Mutating a minibinder against a Chlamydiaceae tRNA methyltransferase

The target is a putative tRNA (cytidine(34)-2'-O)-methyltransferase from Chlamydiaceae.

Target sequence: MRVVLHCPDIPQNTGNIGRTCVALGAELILVRPLGFSLADKFVKRAGMDYWDKLQLTVVDSIEEALHDVPEDQIFCLSTKGSASYTEFSLPSSGTYVFGSESKGLPKEILKKYYKNCLRIPMQQDIRSLNLATSVGIVLYEVVRQKTVALQKNPTV

Starting binder sequence: GIPKTISTAGLRELFRRFQRAFDDSDDDNNPEIVELWESFLLAFQRAKKAAPVGDADVSSPEFQEILRRANAYLAAHQ

Modelled complex:
């Protein structure tokens, strides 16, 4: 699993996402510009006891983050997504792309990967979820789907 | 000088010592030390990915400078 955060703005969310990535053995990729320093005390407090275990990469563009990733392995989260995240096959080797807290993903990115744009269903009049919450929901659906697949295809 | 290779375990311990010294200081307002910490974190992440076990290649001039600055910081914050 790989998690890509495009221009994240809020240090506490990135720190919490880092902890989630360590828990699942997922790679975390941050696309600059960041709205904070990685040395920010809120980033450090949220995930600092896991920094040596975190698989972290920082890049200067989304194209660099997705270089050599097959298109069918790229999934974007957006409130404009075509279907609920539970309706997609979410591979354990997949790359899951999330927008900034303030702006989401750029329209050109959503257009490019429109076939794999996930949505988290919400009640009417709710615009979005916290970024760290959204990452947790999607990644644990990946885990759930893997668990269900293993139960249906035992090694016997 | 600094060797061109260091065990991945040794590099991890050096990073942890640097992080502990940085966390125990008020240097989060010092842009030079903040830059050093970020550079070391990212260099360590790349080295760990390339050689998870065994010896890390730290021969690049950028990595050598990071390690030199990190050792100087640790010496100043004993």

All structures and binding changes described here are computed predictions, not measurements.

The first mutant changes glutamine 45 to methionine in the binder's second helix, and predicted binding is stronger. The starting design cannot be placed reliably on the target, whereas Met45 settles against target Trp51, Leu54 and Leu56. A flexible, nonpolar side chain probably suits this hydrophobic patch better than an amide does. This mutant becomes the reference, the design on which further mutations are made.

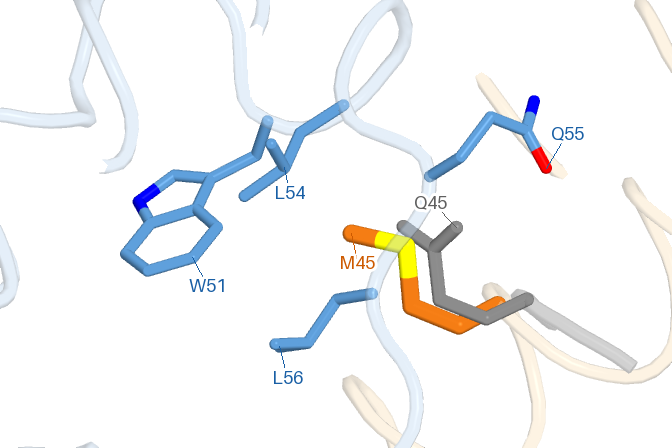
Glutamine 45 to methionine, with the old side chain in gray, the new one in orange, and target Trp51, Leu54, Gln55 and Leu56 in blue. The close-ups each come from a single predicted structure, whose polar contacts are dashed; the text goes by what most predictions agree on, which may be fewer bonds.

Glutamine 19 to methionine in the first helix, paired with phenylalanine 44 to tyrosine in the second, is predicted to improve binding greatly. Gln19 only grazes the target, while Met19 rests on target Trp51. Phe44 lies against target Asp52, whereas Tyr44 hydrogen bonds to it and contacts target Met48. Binder Arg12, Phe15 and Arg16 also gather around Met48, with Phe15 leaving Trp51. Neither mutation can be credited alone, and both enter the reference.

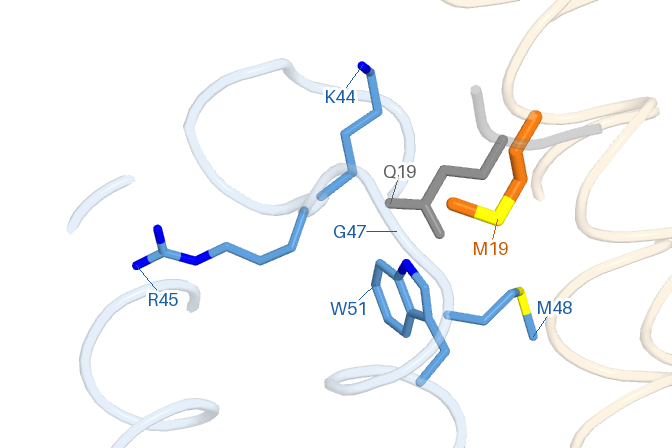
Glutamine 19 to methionine, near target Lys44, Met48 and Trp51.

Changing glutamate 38 to tyrosine in the second helix makes predicted binding much weaker. Glu38 lies against target Ser37 and Leu38, hydrogen bonding to the serine and to the leucine's backbone. Tyr38 still touches Leu38 but bonds to target Arg32 instead, and binder Leu42 and Met45 lose hydrophobic contacts. The new bond seems a poor trade for the carboxylate's hold on this target loop.

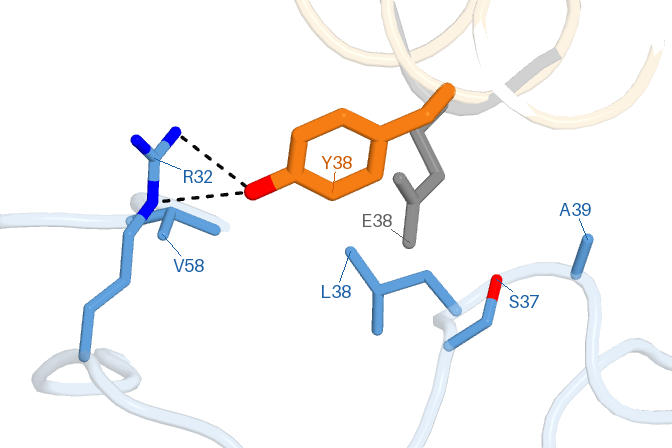
Glutamate 38 to tyrosine, with target Arg32, Ser37 and Leu38.

Lysine 48 to aspartate, further along the second helix, is computed to be strongly unfavorable. Lys48 hydrogen bonds to the backbone of target Trp51 and Asp52, while the mutant has no dependable binding position. Aspartate cannot donate hydrogen bonds to backbone carbonyls, and its charge may repel Asp52.

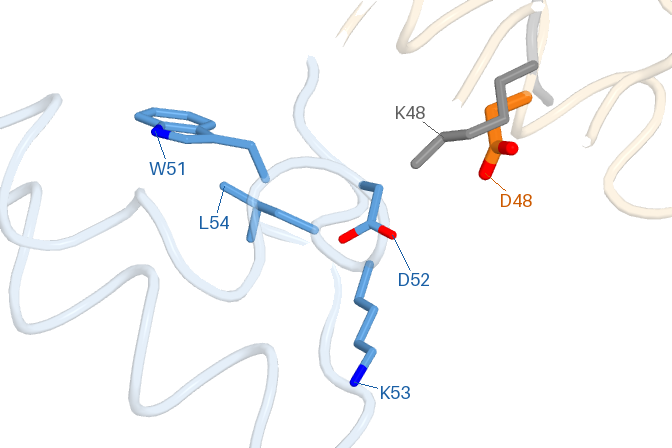
Lysine 48 to aspartate, beside target Trp51, Asp52 and Lys53.

The next mutant combines arginine 12 to lysine and phenylalanine 15 to leucine in the first helix with tyrosine 44 to serine, and it underperforms in silico by a wide margin. Lys12 keeps the salt bridge to target Asp52, but both it and Ser44 leave target Met48 for Trp51. Leu15 touches both Met48 and Trp51, while binder Met19 and Trp37 lose Trp51. The smaller side chains may cover Met48 less well, though their effects cannot be separated.

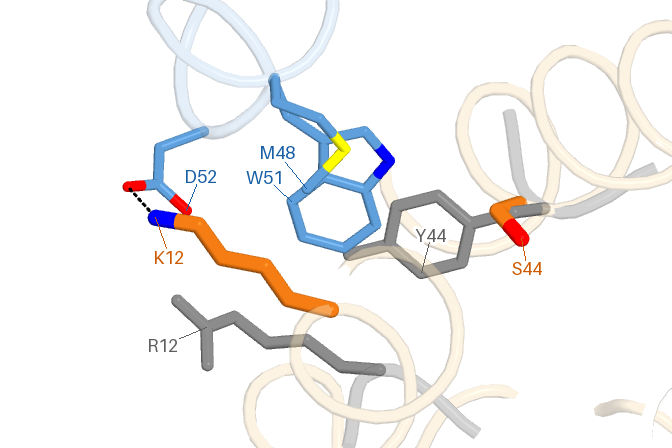
Arginine 12 to lysine and tyrosine 44 to serine, with target Met48, Trp51 and Asp52.

For tyrosine 44 to phenylalanine together with methionine 45 to asparagine, the predicted effect is strongly negative. Phe44 touches target Asp52 without the hydrogen bond, and target Met48 loses its contacts with binder positions 12, 15, 16 and 44. Asn45 bonds to the backbone of target Leu56 but gives up methionine's contacts with Trp51 and Leu54. The loss of nonpolar contact at both sites is a plausible cause.

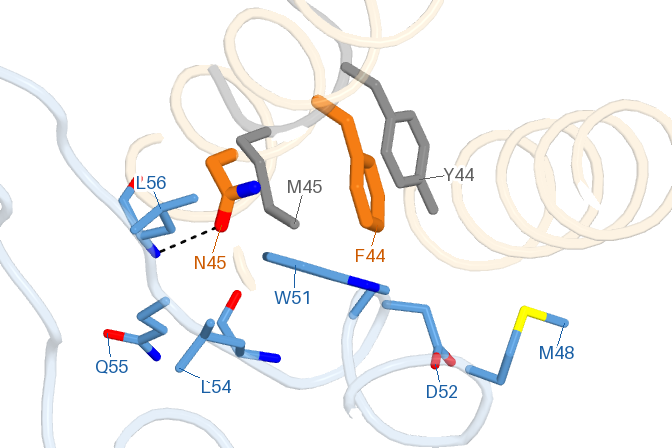
Methionine 45 to asparagine and tyrosine 44 to phenylalanine, near target Met48, Trp51, Asp52 and Leu56.

Leucine 41 to phenylalanine, in the second helix, is predicted to impair binding severely. Leu41 sits against target Leu38 and Trp51, and Phe41 keeps both while also reaching Leu56. However, binder Met19 and Trp37 lose Trp51, and binder Glu38 no longer rests on Leu38. The larger ring appears to gain its contact at its neighbors' expense.

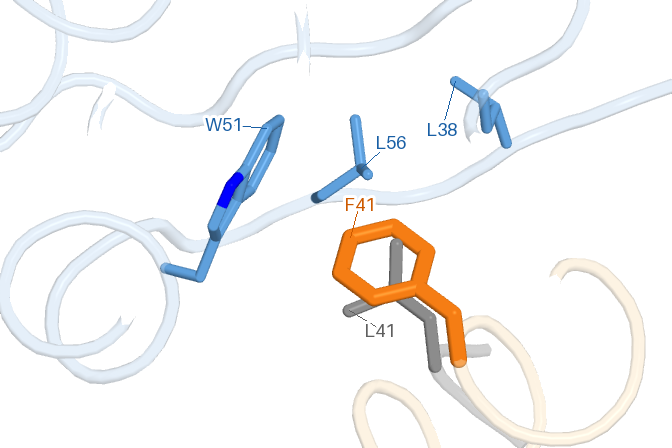
Leucine 41 to phenylalanine, among target Leu38, Trp51 and Leu56.

With methionine 19 to alanine, tryptophan 37 to phenylalanine and methionine 45 to glutamine, predicted binding is weaker. Ala19 makes no lasting contact with the target. Phe37, in the second helix, retains target Leu38, Ala39 and Lys44 but not Trp51, and Gln45 bonds to the backbone of target Trp51, Leu54 and Leu56. All three positions thus stop making nonpolar contact with Trp51, which may explain the decline without singling out one mutation.

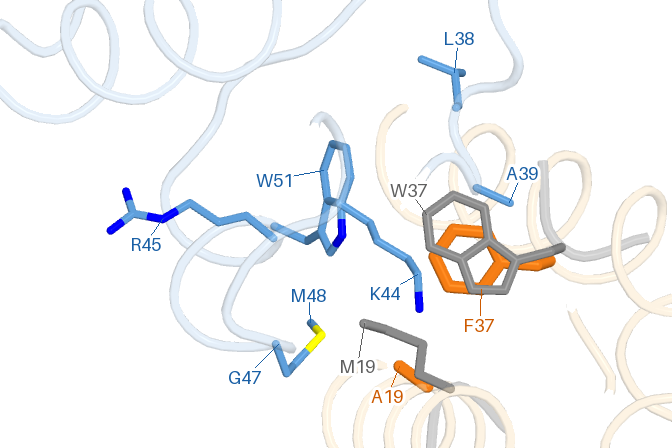
Tryptophan 37 to phenylalanine and methionine 19 to alanine, with target Leu38, Ala39, Lys44 and Trp51.

A mutant carrying phenylalanine 15 to tyrosine and glutamate 38 to methionine greatly underperforms the reference in silico. No reliable arrangement of the complex emerges, so there are no new contacts to interpret. Methionine lacks the carboxylate that bonds to target Ser37 and Leu38, and tyrosine adds a polar group to a ring that lay on target Met48. Either could contribute.

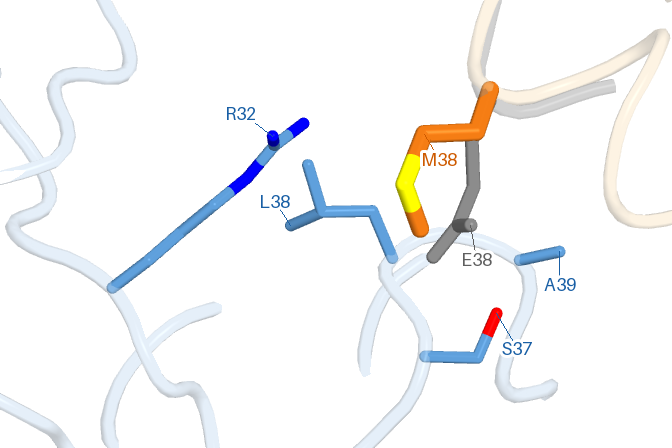
Glutamate 38 to methionine, near target Arg32, Ser37 and Leu38.

Arginine 16 to glycine, in the first helix, leaves predicted binding essentially unchanged. Arg16 leans on target Met48, which Gly16 hardly reaches, and binder Met45 loses target Leu54. Both contacts appear dispensable here. With nothing gained, the reference keeps its arginine.

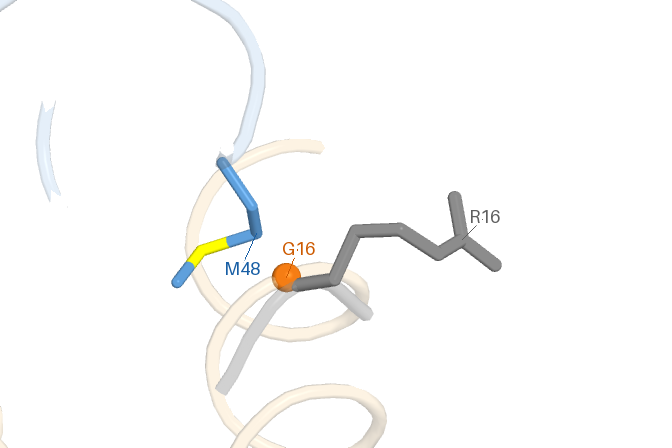
Arginine 16 to glycine, beside target Met48.

The predicted effect of glutamate 38 to lysine is large and negative. Lys38 still hydrogen bonds to target Ser37, but it neither touches target Leu38 nor bonds to its backbone, and binder Leu42 loses Leu38 too. Unlike a carboxylate, a charged amine cannot accept a hydrogen bond from a backbone NH, and the bond to Ser37 is apparently not enough.

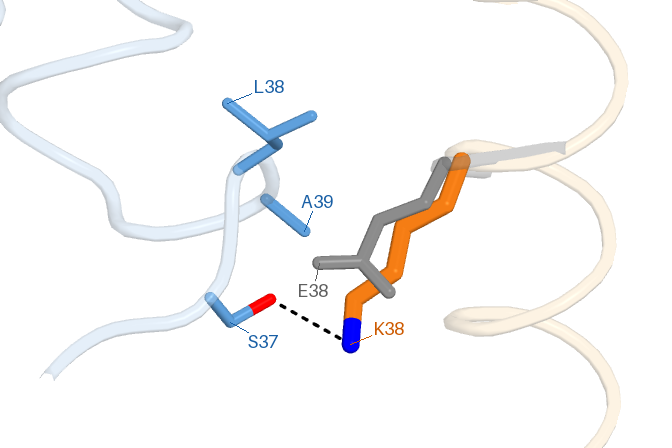
Glutamate 38 to lysine, with target Ser37, Leu38 and Ala39.

Glutamate 38 to aspartate is computed to be highly unfavorable. Asp38 keeps the charge and bonds to target Ser37 and the backbone of Leu38 and Ala39, but no longer lies snugly against that loop. Binder Arg12 also loses target Met48 and cedes its salt bridge with Asp52 to binder Arg16. Position 38 seems to need glutamate's length as well as its charge.

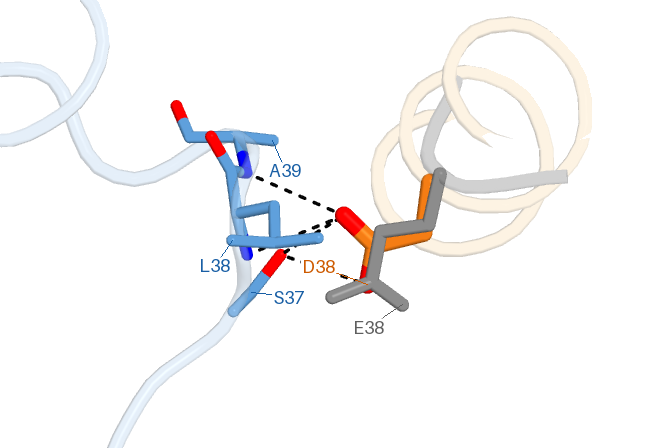
Glutamate 38 to aspartate, with target Ser37, Leu38 and Ala39.

On its own, phenylalanine 15 to tyrosine gives much weaker predicted binding. Phe15 rests on target Met48, whereas Tyr15 only skims target Trp51 and Asp52. Binder Arg12 loses Met48 and binder Met19 loses Trp51, although binder Arg16 gains a salt bridge to Asp52. The added hydroxyl probably fits poorly here, through either its bulk or its polarity.

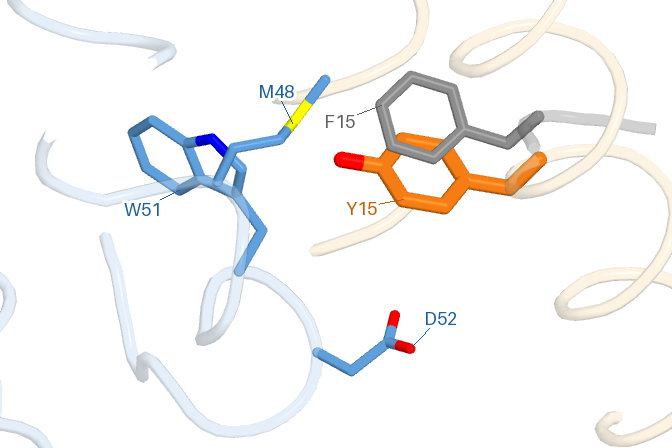
Phenylalanine 15 to tyrosine, near target Met48, Trp51 and Asp52.

Arginine 16 to valine is predicted to impair binding. Val16 still touches target Met48, and the contact lost between binder Met45 and target Leu54 also disappears with glycine at no apparent cost. The contacts therefore do not explain the result. Valine's branched shape may sit awkwardly at this point in the helix.

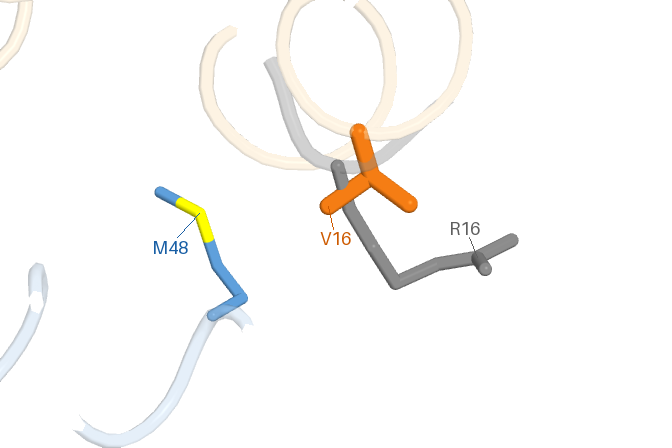
Arginine 16 to valine, beside target Met48.

Mutating tyrosine 44 to glutamate has a strongly negative predicted effect. Tyr44 touches target Met48 and bonds to Asp52, but with Glu44 the binder's placement becomes uncertain. Removing the ring and bringing a negative charge near Asp52 are both likely costs.

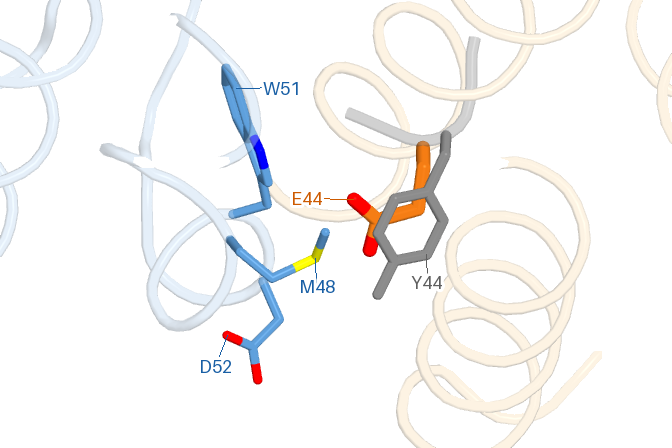
Tyrosine 44 to glutamate, with target Met48, Trp51 and Asp52.

Leucine 41 to tyrosine underperforms heavily in silico. Tyr41 bonds to the backbone of target Trp51 and reaches Leu56, but leaves Leu38. Binder Met45 loses target Trp51 and Leu54, and binder Lys48 loses its bond to the Trp51 backbone. New salt bridges to target Asp49 and Asp52 do not make up the difference. As with phenylalanine, a ring at position 41 seems to displace its neighbors.

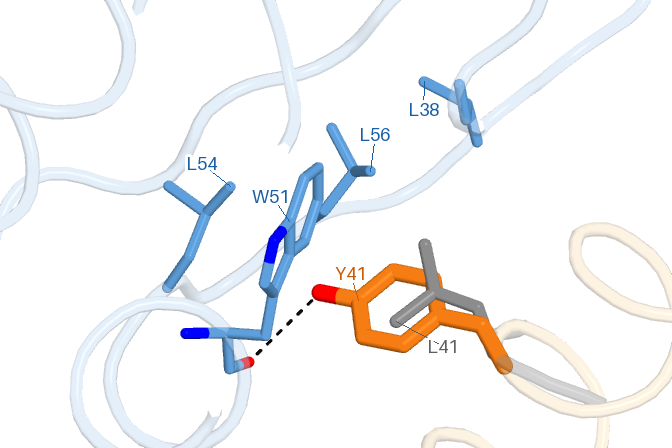
Leucine 41 to tyrosine, among target Leu38, Trp51, Leu54 and Leu56.

Together, phenylalanine 15 to methionine, phenylalanine 22 to histidine and lysine 48 to histidine are computed to be very unfavorable. In the reference, Phe15 and Phe22 of the first helix touch target Met48 and Ala39 respectively, and Lys48 bonds to the target backbone. The mutant yields no well-defined complex, so the loss cannot be traced to any one mutation.

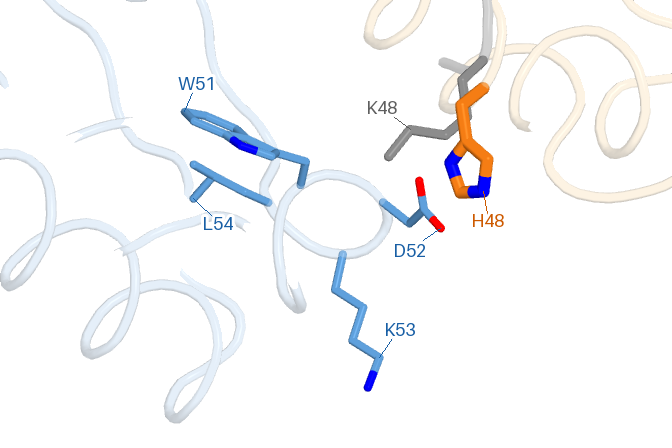
Lysine 48 to histidine, near target Trp51, Asp52 and Lys53.

Leucine 42 to valine, in the second helix, is predicted to improve binding. Leu42 touches target Leu38 and Val58, while Val42 keeps only Val58, and binder Leu41 now reaches target Leu56. Binder Phe22 and Met45 lose target Ala39 and Leu54 respectively, and binder Tyr44 loses its hydrogen bond to Asp52. The smaller residue may let the helix seat better, although the contacts offer no clear explanation. Val42 joins the reference.

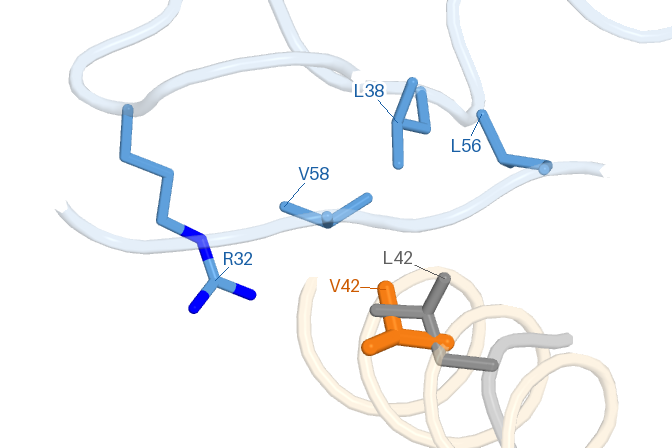
Leucine 42 to valine, with target Leu38, Leu56 and Val58.

A mutant with methionine 19 to glutamine, tryptophan 37 to phenylalanine and valine 53 to threonine outperforms this reference in silico. Met19 lies against target Met48 and Trp51, whereas Gln19 touches target Lys44 and hydrogen bonds to Trp51 and the backbone of Gly47. Phe37 keeps target Leu38, Ala39 and Lys44 but releases Trp51, which binder Phe15 now reaches. Binder Phe22 regains Ala39, and binder Leu41 loses Leu56. Position 53, in a binder loop, has no persistent target contact before or after. The new hydrogen bonds may help, but no mutation is isolated, and all three are carried forward.

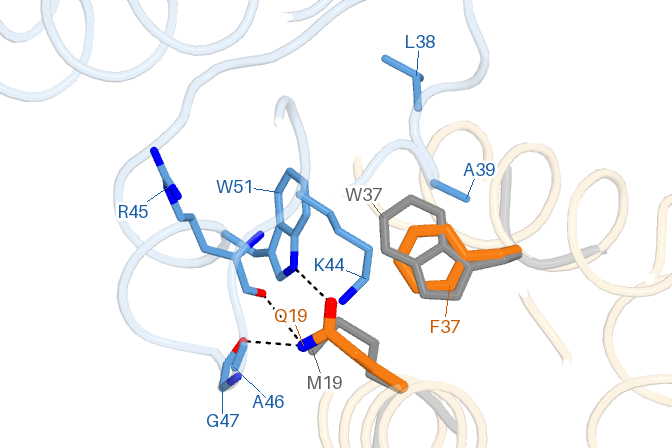
Methionine 19 to glutamine and tryptophan 37 to phenylalanine, with target Leu38, Ala39, Lys44, Gly47 and Trp51.

This last mutant is the best design overall, with a confidently modelled interface and far stronger predicted binding than the start. It differs from the start by Phe37, Val42, Tyr44, Met45 and Thr53, as position 19 has returned to glutamine.

Final binder sequence: GIPKTISTAGLRELFRRFQRAFDDSDDDNNPEIVELFESFLVAYMRAKKAAPTGDADVSSPEFQEILRRANAYLAAHQ

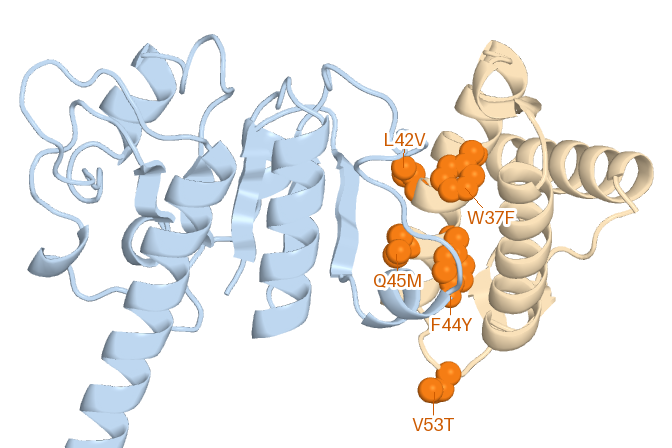
The final complex, with the target in pale blue, the binder in pale orange, and side chains that differ from the start as orange spheres.

The predictions favor a binder whose first two helices cover target Leu38, Met48 and Trp51 with nonpolar groups of well-matched size. On the binder, that means phenylalanine at 15 against Met48 and Trp51, tyrosine at 44 against Met48, leucine at 41 against Leu38 and Trp51, and methionine at 45 against Trp51 and Leu56. Valine is preferred to leucine at 42, beside target Val58. Binder Phe22 and Phe37 cover target Ala39 and Lys44, though neither position is tested alone.

Around this core, the predictions favor glutamate at binder position 38 and lysine at 48, long side chains that hydrogen bond to the backbone of target Leu38 and Trp51 respectively. The best design also has hydrogen bonds from binder Gln19 and a salt bridge from binder Arg12 to target Asp52. Further salt bridges, whose value is untested, join binder Asp23 to target Lys44 and binder Lys49 to target Glu27.

The predictions argue against aromatic rings at binder position 41, tyrosine at 15, valine at 16, acidic residues at 44 or 48, amides at 45, and every replacement tried for Glu38, even aspartate. A new contact is best judged by what happens around it, since several mutants that add one while disturbing their neighbors are predicted to bind much more weakly.